User: What surface of the target does this antibody Fv cover? The target is a LytTR family DNA-binding domain-containing protein from Phaeobacter inhibens.

Target: MPGSLGEEVIRVHAQDHYVEIVTTAGWDLVMLKFSDCVEKLKPLEGVQCHRSRWVRLKHCRWISSCGSAYVCEMSNGDAVPVSRRRYALVREWLNRASRPT

Starting Fv: VH: QVQLLESGGKLVKPGGSLRLSCAASGFTFSNYAMIWIRQAPGKGLEWISYIDTDSDVIIYADSLMGRFTISRDNAKNSLYLQMNSLRTEDTAVYYCARLSFYDTTRKELTPDSDHWGQGTLVTVSS VL: DIVMTQSPLSLPVTPGEPASISCRSSQSLLYSNGYNLLEWYLQKPGQSPQLLIYLASNRFSGVPDRFSGSGSGTDFTLKISRVEAEDAGVYYCMQRLDFPRTFGGGTKVEIK

Backbone model:
Amino acid sequence: MPGSLGEEVIRVHAQDHYVEIVTTAGWDLVMLKFSDCVEKLKPLEGVQCHRSRWVRLKHCRWISSCGSAYVCEMSNGDAVPVSRRRYALVREWLNRASRPT
Amino acid sequence: QVQLLESGGKLVKPGGSLRLSCAASGFTFSNYAMIWIRQAPGKGLEWISYIDTDSDVIIYADSLMGRFTISRDNAKNSLYLQMNSLRTEDTAVYYCARLSFYDTTRKELTPDSDHWGQGTLVTVSS
Amino acid sequence: DIVMTQSPLSLPVTPGEPASISCRSSQSLLYSNGYNLLEWYLQKPGQSPQLLIYLASNRFSGVPDRFSGSGSGTDFTLKISRVEAEDAGVYYCMQRLDFPRTFGGGTKVEIK
């Protein structure tokens, strides 16, 4: 699904032997290692926000709290868990992306 | 035309169960996260549950105490709320709503939700 | 959970006069990107809630320009410059910073 005309990758979630890829047009399961998938996504500006989750920067709006946890709110309304270890990095990365260099 | 239509509200006795439906039309349902909101008679609005586009992440208000289950069937363009162990304080109009889709090419900011249904009344009474 | 407190509880208004509704949050709604994550809704009698203002100050499509939102951090205001009969109903603020979303208790605007 990535790279199809009119489709943009929003988020990726590793599940066992598959990677779920969610785009603006839908989602698909691909038999691929998560690390290999993230490598293929390198041309797209994004961040691994969790051990098993990756988000596209342009589709991440802000980070919300959900109890003691954090989620990225995505452009399609999806809430993607952000690990506590990665929270400060993701938050700073989002803040820098919203400002001119 | 975006439409959301809730159904299934009726009179039930305390301790009973009820499943609400929300039928979606006029948009690609599977691309949108969904929520349930309720309003007790003469009272304010209470956000109660969220489900993402593929049922991966689900969030409940703590007030539900595990008695409700949100689900969706993207093939049927339908959102559901299974309500168990109903109490008189669950008496309310229940609304479904669609979360906004942010158009990153226009960099437009959007509201949290952009469409609400008309609601369905659940009455829990002896 | 973020607590949202509205005042007044009830607001009788003569048609043509201004109205002002206050909303206070238990913690700042100002996100680090500069947006205040607050919305205003109107529920007319017998209807479902409808969105008026999002991100504190942006009017939703089709909302008359007599409605304006302002404020930042923990204190927010919805103003109606000249109240009309169709503006009667209950106004709610809502925060969208955290899950769960939480609403204020409502302000009933009555036309008198």

Reply: It covers a surface made mostly of strands. The heavy chain lies over target S75 to P81 and reaches a charged patch around R11, while the light chain covers target W62 to C66 and E73. Numbering is sequential along each chain. Every structure and binding outcome here is computed, not measured.

User: Take the best design so far as the reference for each trial. What does heavy-chain T105→E do?

Reply: It is predicted to be beneficial and enters the reference. The CDR-H3 threonine only grazes target E8, and glutamate puts a like charge beside that residue, which does not explain the gain. Attraction to nearby target K58 may compensate.

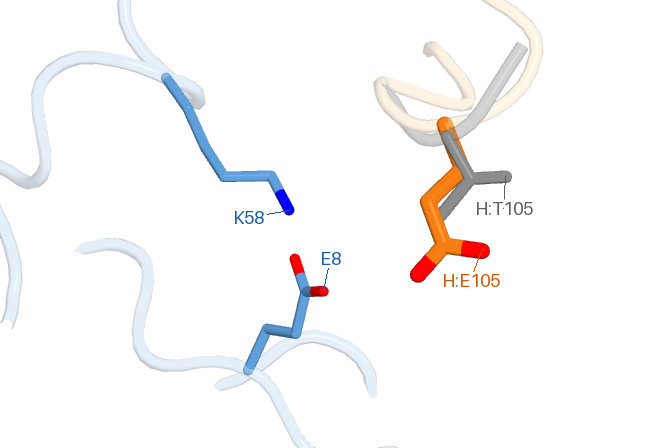
Heavy-chain T105→E near target E8 and K58, with the old side chain gray, the new one orange and target residues blue. The close-ups each come from a single predicted structure, whose polar contacts are dashed; the text counts only contacts that most of the models share.

User: And light-chain D98→Q?

Reply: This substitution is predicted to be neutral, so the reference keeps aspartate. Both side chains rest against target S65 from CDR-L3. Aspartate hydrogen-bonds to its backbone, and glutamine also bonds to that serine, apparently an even exchange.

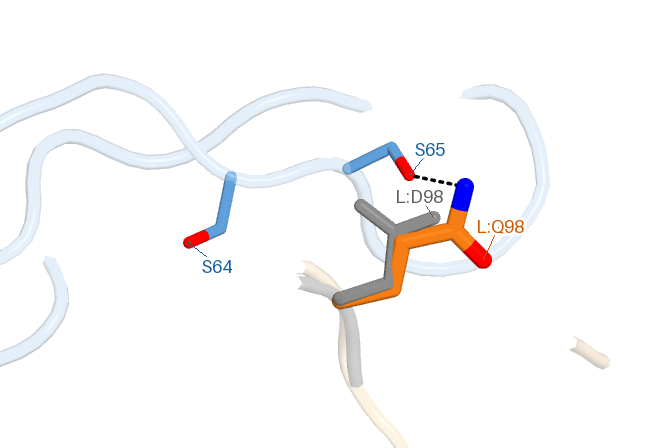
Light-chain D98→Q beside target S64 and S65.

User: What about heavy-chain A33→N, D52→Q, S100→Q and T110→D together?

Reply: The combination underperforms in silico and is dropped. Heavy-chain N33 replaces alanine's packing against target G77 with hydrogen bonds to N76, G77 and D78. Heavy-chain Q52 gives up a salt bridge to target R11 and bonds to the A79 backbone, while position 100 stays marginal.

Heavy-chain D110 loses threonine's hydrogen bond to target R61, and the unchanged heavy-chain T53 loses its hold on target D78. These losses may outweigh the new bonds, but no single substitution can be blamed.

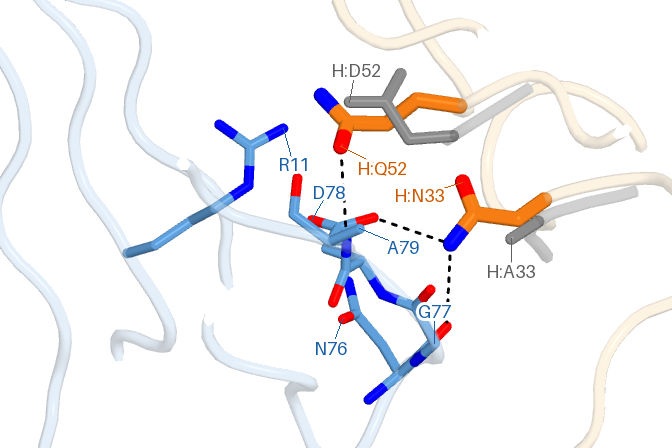
Heavy-chain A33→N and D52→Q with target R11, N76, G77, D78 and A79.

User: How do heavy-chain Y50→Q, T53→D, D54→Q and E105→Y fare?

Reply: Predicted affinity decreases sharply, and the reference stands. In CDR-H2, Q50 keeps tyrosine's hydrogen bond to the target G77 backbone but loses the bond and packing at A79. The salt bridge to target R11 passes from heavy-chain position 54 to D53, whose charge now sits against target D78. Heavy-chain Q54 lies on target E20 and W27, and heavy-chain Y105 finds no lasting partner. The lost ring and the crowded acids are plausible causes, though neither is isolated.

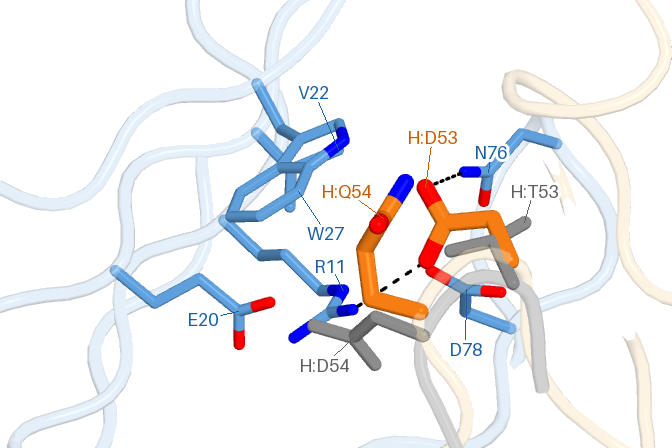
Heavy-chain T53→D and D54→Q with target R11, E20, W27, N76 and D78.

User: What happens with heavy-chain F101→R and light-chain L97→Y?

Reply: This variant is predicted to bind more tightly, and both substitutions join the reference. Heavy-chain F101 packs against target T24 and N76. Arginine keeps the N76 contact and hydrogen-bonds to the T24 backbone, so a long hydrogen-bond donor may suit this polar spot. Light-chain position 97 bonds to target S64 through its backbone with either side chain, and light-chain Y31 gains a bond to target R91. The credit cannot be divided between the substitutions.

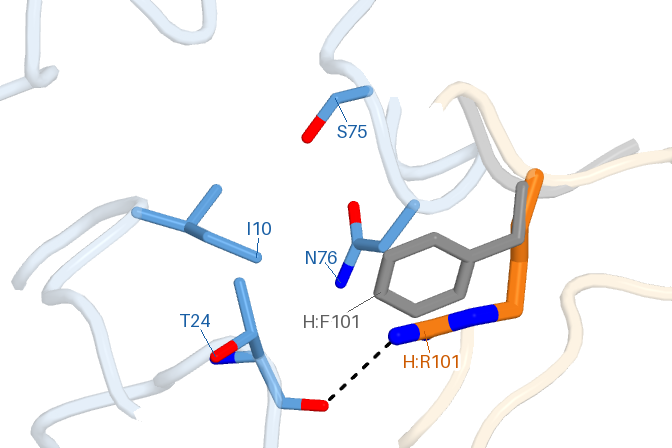
Heavy-chain F101→R among target I10, T24, S75 and N76.

User: And heavy-chain L109→Y with light-chain L37→Q?

Reply: The pair is strongly disfavored by the calculation and is discarded. Heavy-chain L109 has no stable contact, and tyrosine merely brushes target R61. Light-chain position 37, in CDR-L1, still touches target W62, but a polar amide may be a poorer partner than leucine for that aromatic ring. The bond from light-chain Y31 to target R91 also disappears.

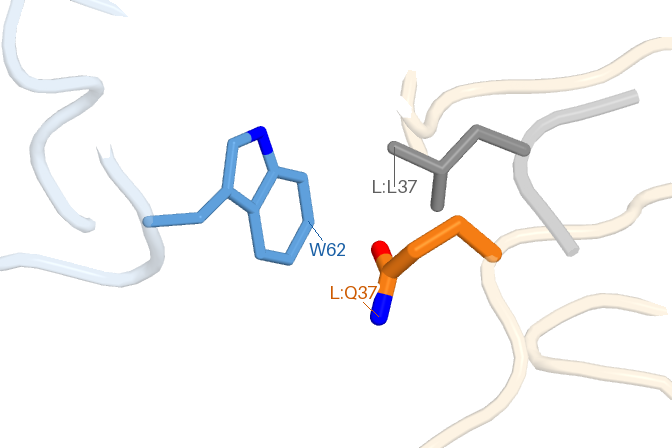
Light-chain L37→Q against target W62.

User: What about heavy-chain S100→N and R101→F?

Reply: This variant is predicted to bind much more weakly, so the reference is unchanged. Restoring phenylalanine preserves packing against target N76 but removes the bond to the T24 backbone, and light-chain Y31 again loses target R91. Heavy-chain N100, like serine, only skims the target around S75. The result fits a useful role for arginine, although asparagine may carry its own cost.

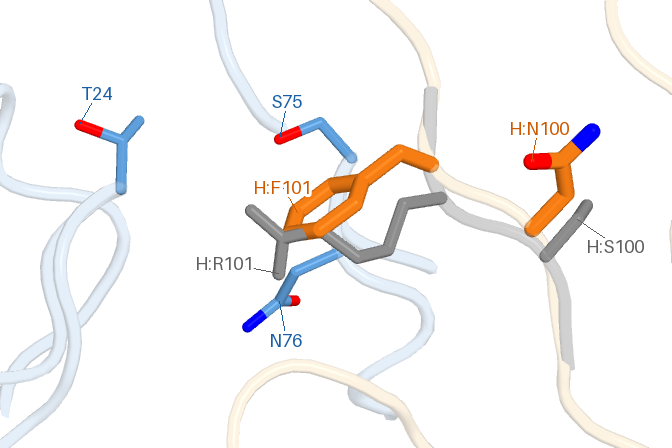
Heavy-chain R101→F and S100→N with target T24, S75 and N76.

User: What does light-chain S32→Q do?

Reply: Predicted affinity is about the same, and serine stays. In the reference it scarcely reaches target R91, whereas glutamine hydrogen-bonds to that residue's backbone and side chain and rests against target N95. Light-chain Y31 loses its own bond to R91, so the gain may be offset.

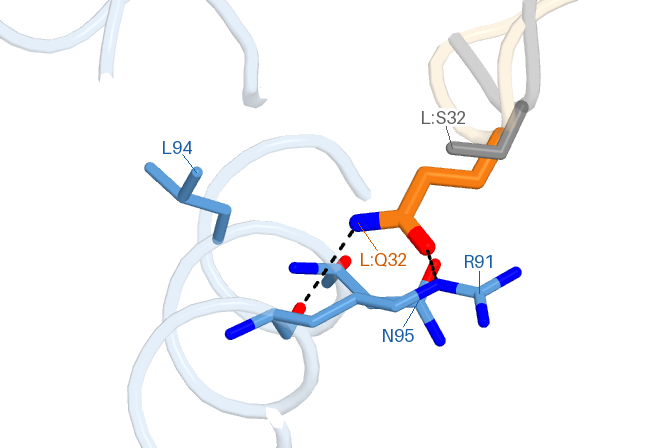
Light-chain S32→Q near target R91, L94 and N95.

User: And heavy-chain L99→P with light-chain D98→N?

Reply: Together they are predicted to be neutral, and neither is kept. Proline removes only a glancing contact with target G77. Asparagine reproduces aspartate's packing and backbone bond at target S65. Taken with the earlier glutamine trial, this suggests that light-chain position 98 needs no charge.

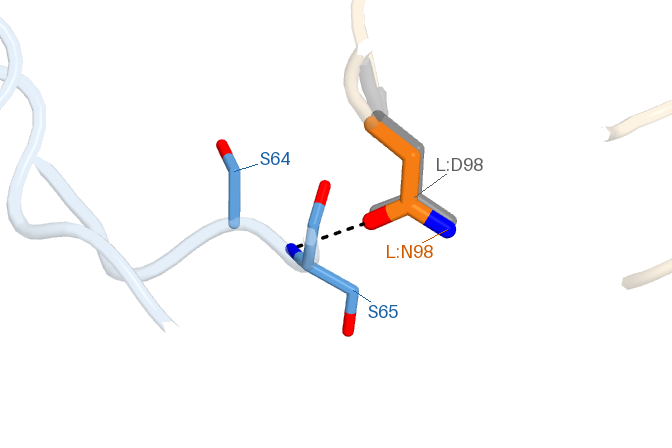
Light-chain D98→N beside target S64 and S65.

User: What comes of heavy-chain D52→S, S100→P and E105→S with light-chain R96→E?

Reply: The set outperforms the reference in silico and replaces it. Light-chain E96 still packs against target W62, as arginine does, but no longer puts a positive charge near target R61. Heavy-chain S52 removes an acid beside target D78, at the cost of a salt bridge to R11. Heavy-chain S105 likewise removes an acid near target E8, along with the bridge to K58 that glutamate makes in the outgoing reference. Heavy-chain P100 loses serine's faint contacts and might stiffen its loop.

Elsewhere, light-chain S32 and N33 gain hydrogen bonds to target R91 and the R61 backbone, respectively, while heavy-chain D56 lets go of target R11 and H13. Relief of repulsion is a reasonable inference, but only for the set as a whole.

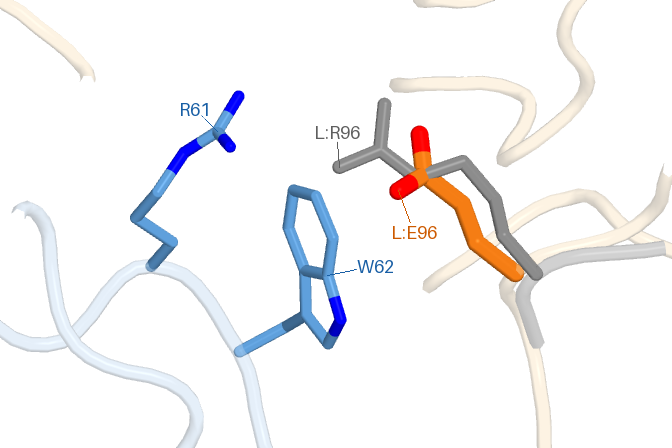
Light-chain R96→E with target R61 and W62.

User: How about heavy-chain I59→Y and light-chain L37→Y?

Reply: They are predicted to be highly deleterious and are left out. In the reference, the isoleucine sits against target C66 and the leucine against target W62. The variant cannot be placed reliably on the target, so its contacts are unknown. Tyrosine may be too bulky at either site.

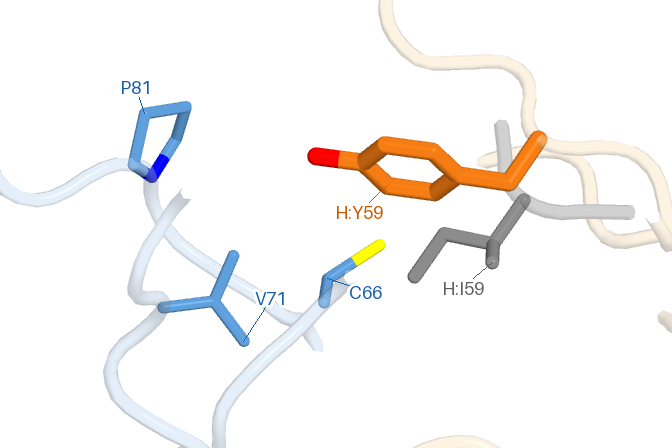
Heavy-chain I59→Y, overlaid on the reference pose, with target C66, V71 and P81.

User: And light-chain R101→T?

Reply: Predicted affinity decreases greatly, so arginine stays. This CDR-L3 residue forms a salt bridge with target E73, which a short, uncharged threonine cannot reproduce. No dependable binding pose emerges for the variant. Because the substitution stands alone, the effect belongs to this position, probably through the lost bridge.

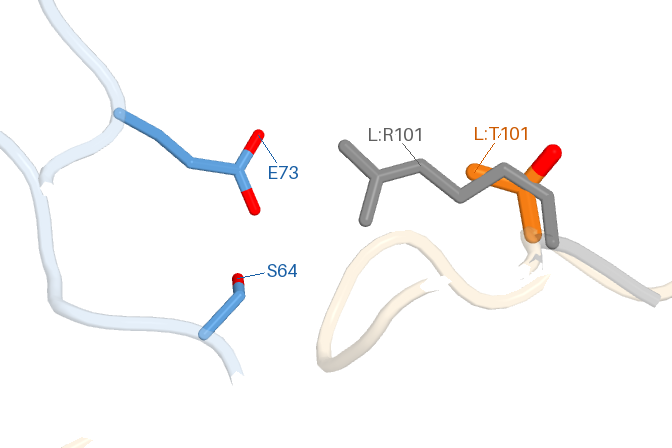
Light-chain R101→T, overlaid on the reference pose, with target S64 and E73.

User: What do light-chain L55→F and F99→I do?

Reply: They perform about as well as the reference in silico and are not adopted. Phenylalanine at 55 packs against target W62, as leucine does. Isoleucine at 99 loses the ring's contacts with target V71 and E73 but retains those with S64 and C66, plus the backbone-to-backbone bond with S65. What remains may be sufficient.

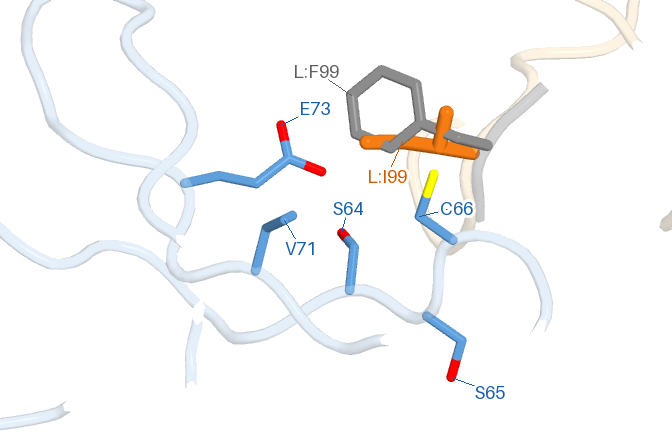
Light-chain F99→I with target S64, S65, C66, V71 and E73.

User: And heavy-chain E108→K and D112→N with light-chain D98→Q and F99→W?

Reply: The calculation neither favors nor disfavors them, and the reference holds. Neither heavy-chain position engages the target consistently, before or after. Light-chain Q98 still hydrogen-bonds to target S65. Light-chain W99 keeps the backbone bond to S65 and the packing against target C66 and E73, trading contacts at S64 and V71 for a hydrogen bond to E73. That position appears to accept hydrophobic side chains of different sizes.

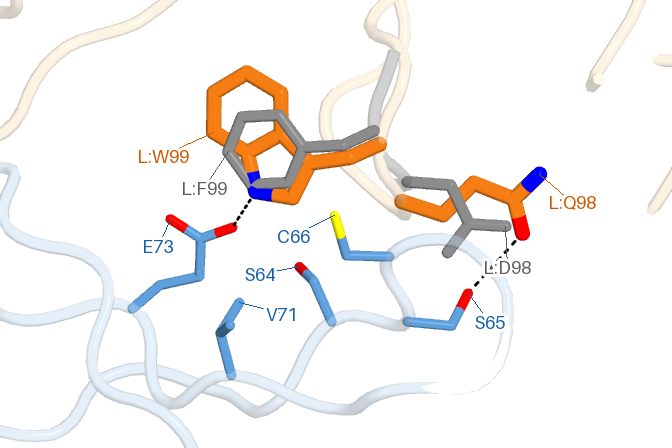
Light-chain F99→W and D98→Q with target S64, S65, C66, V71 and E73.

User: What about heavy-chain Y50→A with light-chain N33→R, D98→L and F99→V?

Reply: This variant is predicted to bind far more weakly and is set aside. Its pose is too uncertain to read, so only the old contacts offer clues. Alanine cannot supply tyrosine's bonds to target G77 and A79. Arginine replaces an asparagine bonded to the target R61 backbone and could introduce repulsion. Leucine lacks aspartate's polar group for target S65, and valine offers less packing surface than phenylalanine. Any of these could contribute.

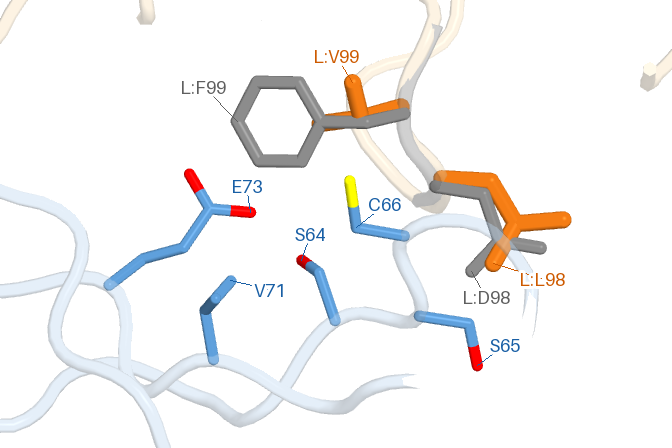
Light-chain F99→V and D98→L, overlaid on the reference pose, with target S64, S65, C66, V71 and E73.

User: Which design is best overall?

Reply: It is the current reference, which is predicted to bind much more tightly than the start. Relative to that start, it carries heavy-chain D52→S, S100→P, F101→R and T105→S, and light-chain R96→E and L97→Y.

Final Fv: VH: QVQLLESGGKLVKPGGSLRLSCAASGFTFSNYAMIWIRQAPGKGLEWISYISTDSDVIIYADSLMGRFTISRDNAKNSLYLQMNSLRTEDTAVYYCARLPRYDTSRKELTPDSDHWGQGTLVTVSS VL: DIVMTQSPLSLPVTPGEPASISCRSSQSLLYSNGYNLLEWYLQKPGQSPQLLIYLASNRFSGVPDRFSGSGSGTDFTLKISRVEAEDAGVYYCMQEYDFPRTFGGGTKVEIK

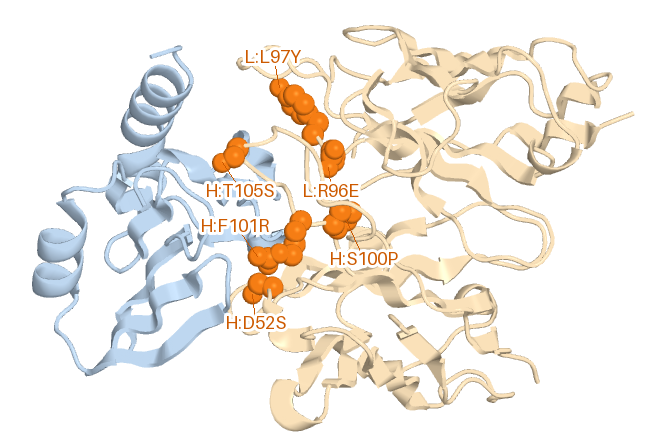
The final complex, with the target pale blue, the binder pale orange and side chains that differ from the start as orange spheres.

User: So what does this target want from a binder?

Reply: The predictions most clearly favor light-chain R101 opposite target E73. Grouped substitutions also support heavy-chain Y50 against target G77 and A79, an uncharged heavy-chain T53 bonding to target D78, and heavy-chain R101 reaching the target T24 backbone. Aliphatic side chains appear preferred at light-chain 37, on target W62, and perhaps at heavy-chain 59, on target C66.

Along target S64 to C66, light-chain 98 tolerates an acid or an amide, and light-chain 99 accepts phenylalanine, isoleucine or tryptophan with its backbone bond intact. The predictions lean against adding acids beside target D78 or bases beside target R61, and against shrinking heavy-chain Y50. Extra hydrogen bonds alone do not reliably raise predicted affinity, especially where existing ones are lost in exchange.